# Side-chain changes in a nanobody designed against a cupin

The target is a cupin from Glaciimonas sp. PCH181.

Target sequence: MEREEFANILLNEGFAEGIVVDKESNGFLDSHVHPFEAKALILSGELSLRVGDTEQLYQPGQVFHLPANTLHSERYGSVGVSYLVGRK

Starting nanobody, numbered sequentially along the chain: QVQLQESGGGLVQPGGSLRLSCAASGSIFSKLELGWYRQPPGKQREWVATIFSNGRIFYADSVKGRFAISRDNAKNTVYLQMNDLKPEDTAVYYCNAANLYGESWGQGTQVTVSS

All structures and binding effects described here are computed, not measured.

## 1. Mutant N99->V

Binder N99, in CDR3, forms a backbone-to-backbone hydrogen bond with target V20. Taken on its own, N99->V appears to disfavor predicted binding strongly. The mutant cannot be placed reliably on the target, so its contacts offer no explanation, and the starting design is kept.

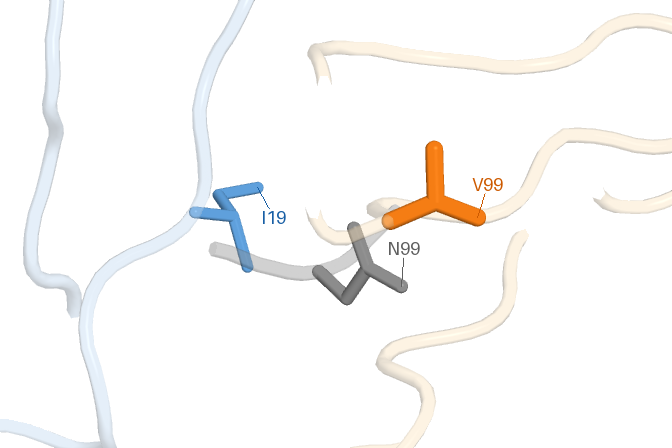
N99->V near target I19, overlaid on the earlier design's pose, with the old side chain gray, the new one orange and target residues blue. These views use one predicted model apiece and draw its polar contacts as dashes; the description keeps to bonds found in a majority of the models.

## 2. Mutant F58->M

Binder F58, in CDR2, rests against target P35, F36 and K88. With F58->M, predicted binding goes up, and this becomes the best design so far. Methionine keeps P35 and F36 but gives up K88. Its flexible, nonpolar chain may fit the proline and phenylalanine rings more comfortably.

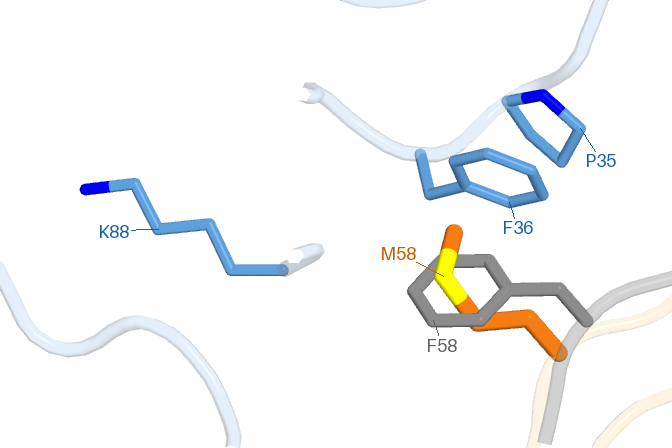
F58->M with target P35, F36 and K88.

## 3. Mutant S53->Y

Binder S53, in CDR2, hydrogen-bonds to the backbone of target E17. S53->Y loosens the modelled hold relative to the best design so far and is dropped. Tyrosine lies against E17 without that bond, and binder F52 loses target F36, while binder E103 gains a bond to the backbone of target D22. The ring may be too bulky for this spot.

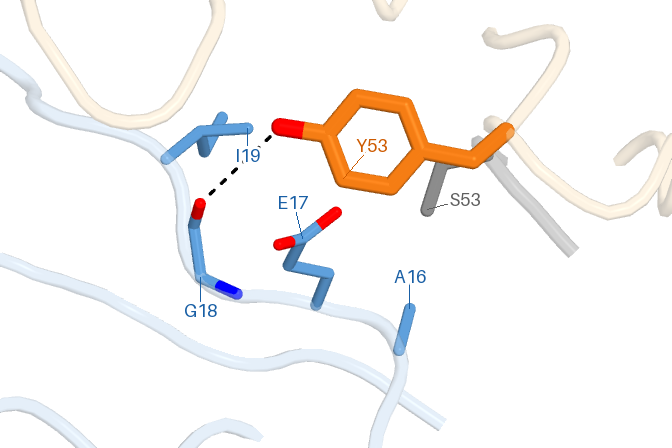
S53->Y with target A16, E17, G18 and I19.

## 4. Mutant G102->L

Binder G102, in CDR3, only grazes target V20. G102->L is expected to leave the complex about as stable as before and is not adopted. Leucine also just brushes V20, so its extra bulk probably buries little surface. Gains and losses elsewhere may cancel: binder L100 adds contacts with target G18 and L84, for example, while binder E103 leaves target V21.

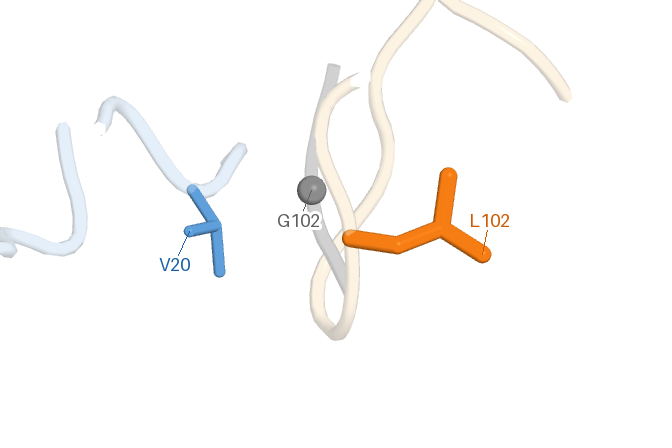
G102->L with target V20.

## 5. Mutant F52->S

Binder F52, in CDR2, contacts target A16, F36 and R87. The F52->S mutant is predicted to bind far more weakly than the best design so far and is discarded. Serine makes no lasting contact with the target. It is probably too small and polar to cover the alanine methyl group and the aliphatic stem of the arginine.

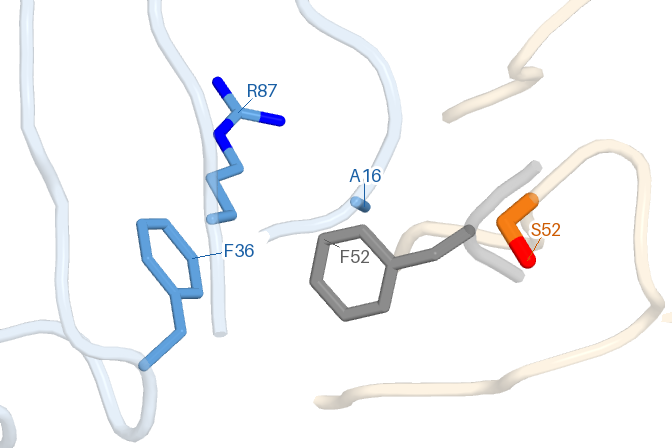
F52->S with target A16, F36 and R87.

## 6. Mutant E33->W

Binder E33, in CDR1, lies against target I19 and forms a salt bridge with target R87. By itself, E33->W appears highly unfavorable to predicted binding and is rejected. No dependable binding pose emerges. Tryptophan cannot supply the negative charge that pairs with R87, and its size may add a clash, but this mutant cannot separate the two effects.

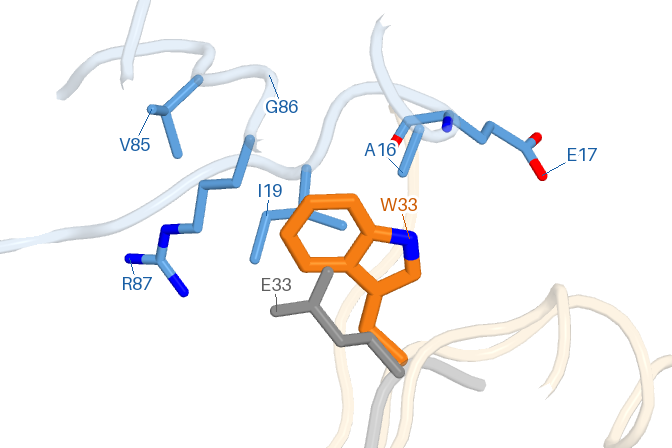
E33->W with target A16, E17, I19, V85, G86 and R87.

## 7. Mutant F52->L

Binder F52 still sits against target A16, F36 and R87. When F52->L is made, computed binding rises, and the change joins M58 in the best design so far. Leucine keeps A16 and R87 without touching F36. Binder N54 now reaches A16, and binder E103 bonds to the backbone of target D22. Together with the serine result, this suggests that the site needs nonpolar bulk but not a ring.

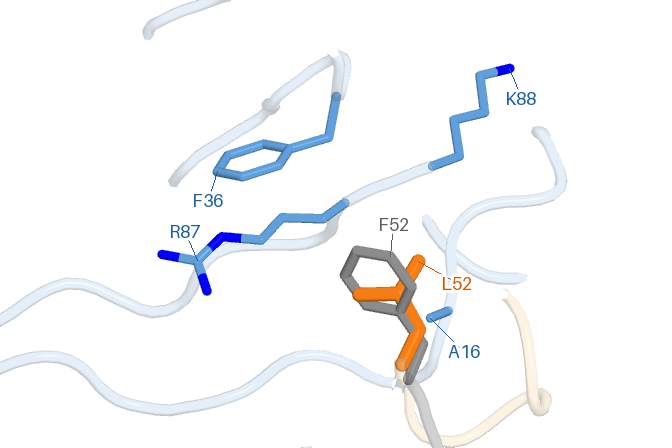
F52->L with target A16, F36, R87 and K88.

## 8. Mutant M58->Y

Binder M58 touches target P35 and F36. M58->Y tightens the predicted hold and is carried forward alongside L52. Tyrosine covers both residues, restores the contact with target K88 and hydrogen-bonds to its backbone. The original phenylalanine lacks a hydroxyl, which may be what distinguishes tyrosine here. Binder S53 loses its bond to target E17, so that bond seems dispensable.

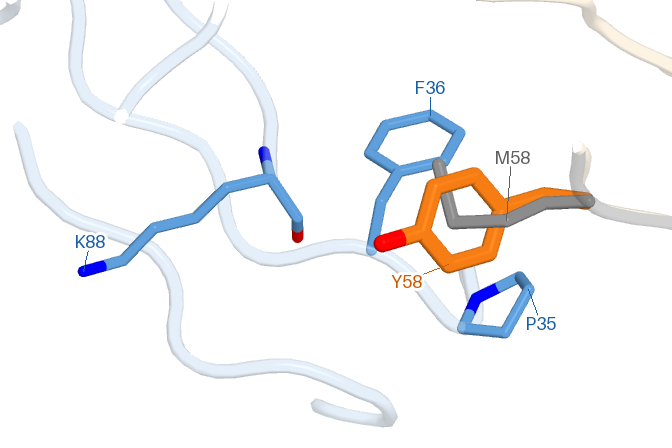
M58->Y with target P35, F36 and K88.

## 9. Mutant Y58->A

Binder Y58 spans target P35, F36 and K88 and bonds to the K88 backbone. Y58->A is expected to weaken the complex greatly, so tyrosine stays. Alanine keeps P35 and F36 but loses K88. In the binder's framework, Q44 loses its bonds to the backbone of target F28 and D30, and W47 leaves target H34. Binder T50 and L52 now touch F36, suggesting that the nanobody shifts toward the vacated space.

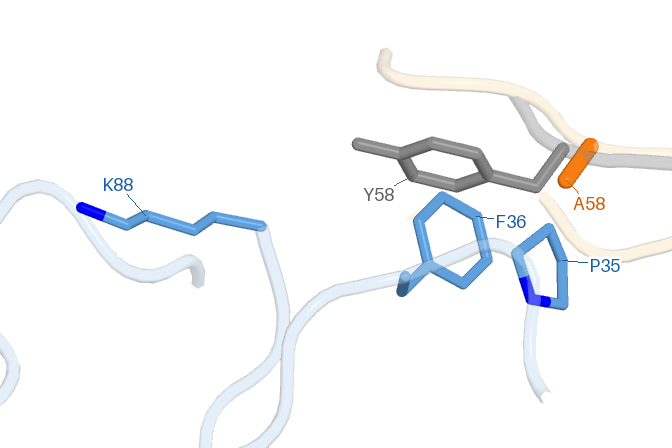
Y58->A with target P35, F36 and K88.

## 10. Mutant E103->R

Binder E103, in CDR3, touches target V21 and bonds to the backbone of target D22, close to that residue's own negative charge. The E103->R mutant is a much weaker predicted binder than the best design so far and is set aside. Its position on the target is uncertain. Reversing the charge might seem to relieve repulsion, but glutamate's hydrogen bond and fit may matter more.

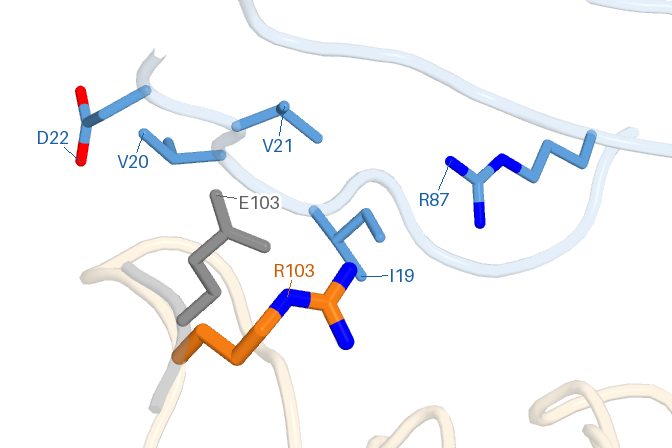
E103->R with target I19, V20, V21, D22 and R87.

## 11. Mutant Y58->S

Binder Y58 lays its ring against target P35 and F36 and bonds to the backbone of target K88. In isolation, Y58->S appears to disfavor modelled binding heavily and is not kept. Serine only skims P35 and F36, and binder E103 loses its bond to target D22. A hydroxyl on so short a side chain presumably cannot reach K88.

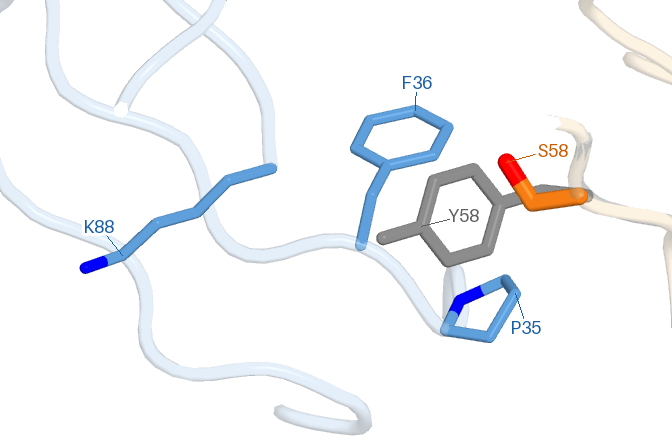
Y58->S with target P35, F36 and K88.

## 12. Mutant N99->T

Binder N99 pairs with target V20 through the main chain. With N99->T, predicted binding goes down, and asparagine is retained. The V20 bond survives and binder S53 regains its bond to target E17, but binder E103 loses its bond to target D22. Threonine branches next to the backbone, as valine does, and may disturb the shape of CDR3.

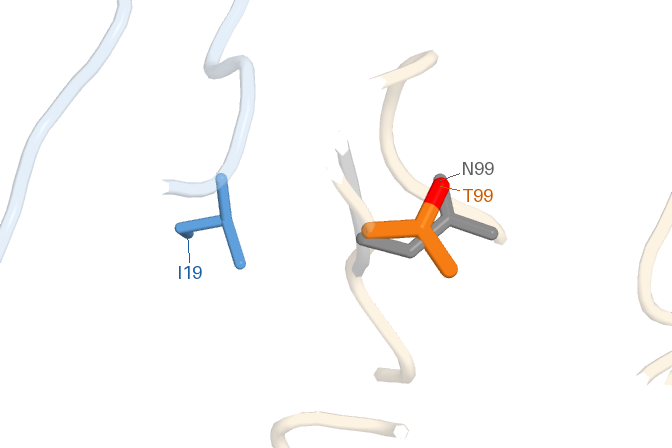
N99->T near target I19.

## 13. Mutant N99->L

Binder N99 again starts with its backbone bonded to target V20. N99->L leaves the computed hold much looser than in the best design so far and is dropped. The bond persists, but neighboring binder L100 no longer rests on target E17 and G18. Leucine is close to asparagine in size, so the polar amide may be what helps position the loop.

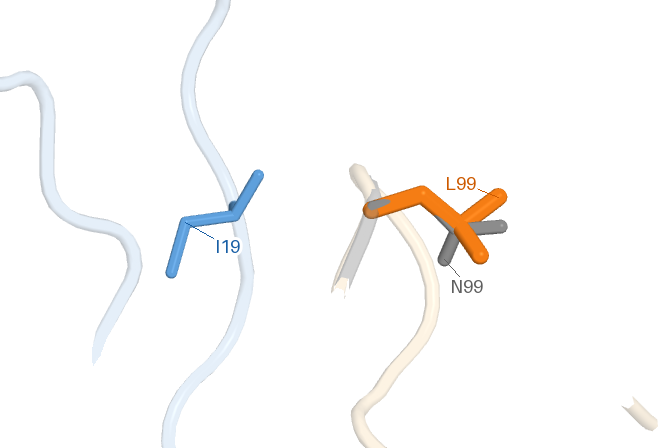
N99->L near target I19.

## 14. Mutant E103->Y

Binder E103 contacts target V21 and the backbone of target D22, whose charge it shares. E103->Y is expected to destabilize the complex severely and is rejected. Tyrosine lies against both residues but makes no hydrogen bond to D22. Since neither removing nor reversing the charge helps, glutamate's ability to accept that bond probably outweighs the repulsion.

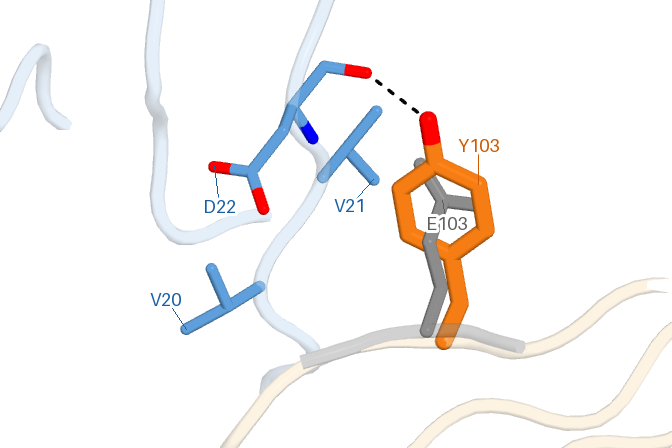
E103->Y with target V20, V21 and D22.

## 15. Mutant N99->R

Binder N99 meets the target through its backbone bond with V20. The N99->R mutant is predicted to bind far less well than the best design so far and is discarded. Arginine keeps the bond and even adds a salt bridge with target E17, so the contacts do not explain the loss. As with the other replacements, CDR3 may depend on asparagine's compact, polar side chain.

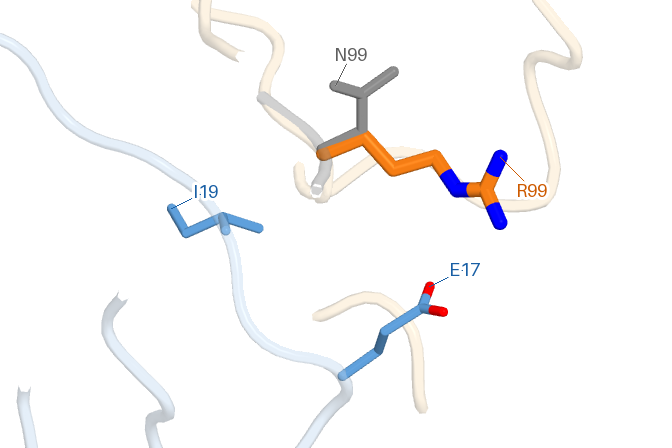
N99->R with target E17 and I19.

## 16. Mutant L52->G

Binder L52 is seated against target A16 and R87. Taken alone, L52->G appears very costly to predicted binding, so leucine stays. Glycine has no stable target contact, and other binder residues suffer too: N54 leaves target A16, Y58 loses its bond to target K88, and E103 leaves target V21. As with serine, too little side chain probably remains to fill the site.

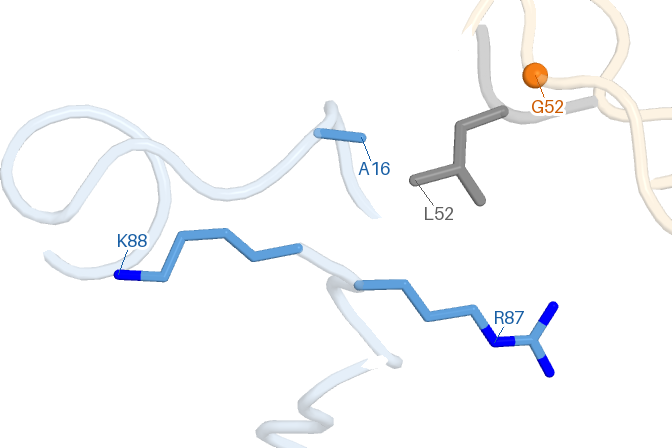
L52->G with target A16, R87 and K88.

## 17. Mutant Y58->T

Binder Y58 covers target P35 and F36 and extends to target K88. Making Y58->T lowers modelled binding sharply, and the change is not adopted. Threonine retains only P35, and the return of binder S53's bond to target E17 does not compensate. Like alanine and serine, threonine seems too short for this surface.

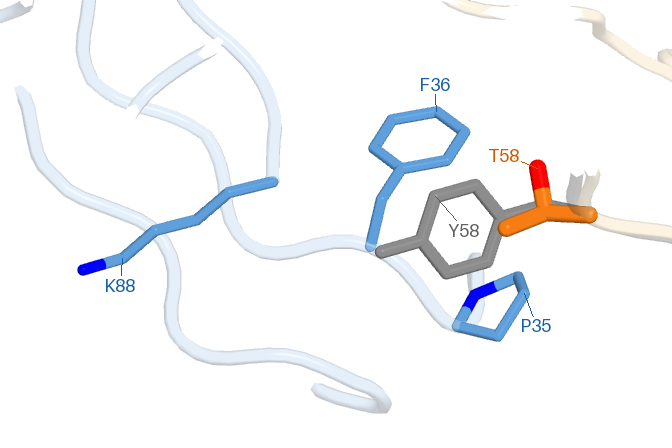
Y58->T with target P35, F36 and K88.

## 18. Mutant Y58->Q

Binder Y58 combines nonpolar contact at target P35 and F36 with a hydrogen bond at target K88. Y58->Q makes the predicted hold far looser than in the best design so far and is dropped. Glutamine touches only F36, although binder S53 again bonds to target E17. Methionine, of similar length, does well here, so nonpolar character probably matters as well as reach.

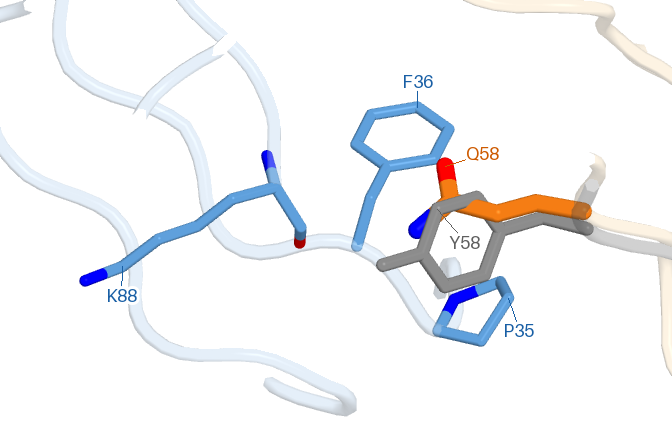
Y58->Q with target P35, F36 and K88.

## The final design and what the target favors

The best design overall is mutant 8, which carries F52->L and F58->Y, the latter reached by way of methionine. It has a confidently modelled interface and is predicted to bind far better than the starting nanobody.

Final sequence: QVQLQESGGGLVQPGGSLRLSCAASGSIFSKLELGWYRQPPGKQREWVATILSNGRIYYADSVKGRFAISRDNAKNTVYLQMNDLKPEDTAVYYCNAANLYGESWGQGTQVTVSS

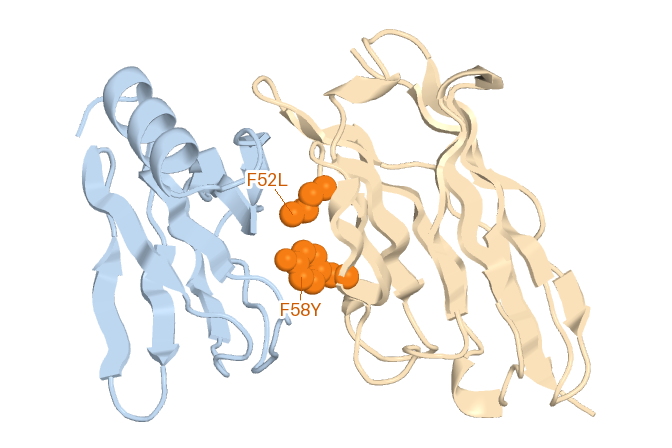
The final complex, with the target pale blue, the binder pale orange and the side chains that differ from the start as orange spheres.

In CDR2, the predictions favor a large, mostly nonpolar side chain at binder position 58 to cover target P35 and F36, and above all tyrosine, which also bonds to the K88 backbone. Position 52 needs nonpolar bulk against target A16 and R87, with leucine preferred to phenylalanine. Serine is preferred to tyrosine at position 53.

In CDR1 and CDR3, they favor keeping the binder's original polar residues: E33 opposite target R87, N99 beside target V20, and E103 at target D22 despite the like charge. Leucine at position 102 offers no clear gain. Binder Q44, W47, N54, A98 and L100 also line the interface, but their preferences are untested.

The changes to avoid, on these predictions, are small side chains at 52 or 58, glutamine at 58, tryptophan at 33, and arginine or tyrosine at 103. Every replacement tried at 99 is also disfavored, even the one that adds a salt bridge.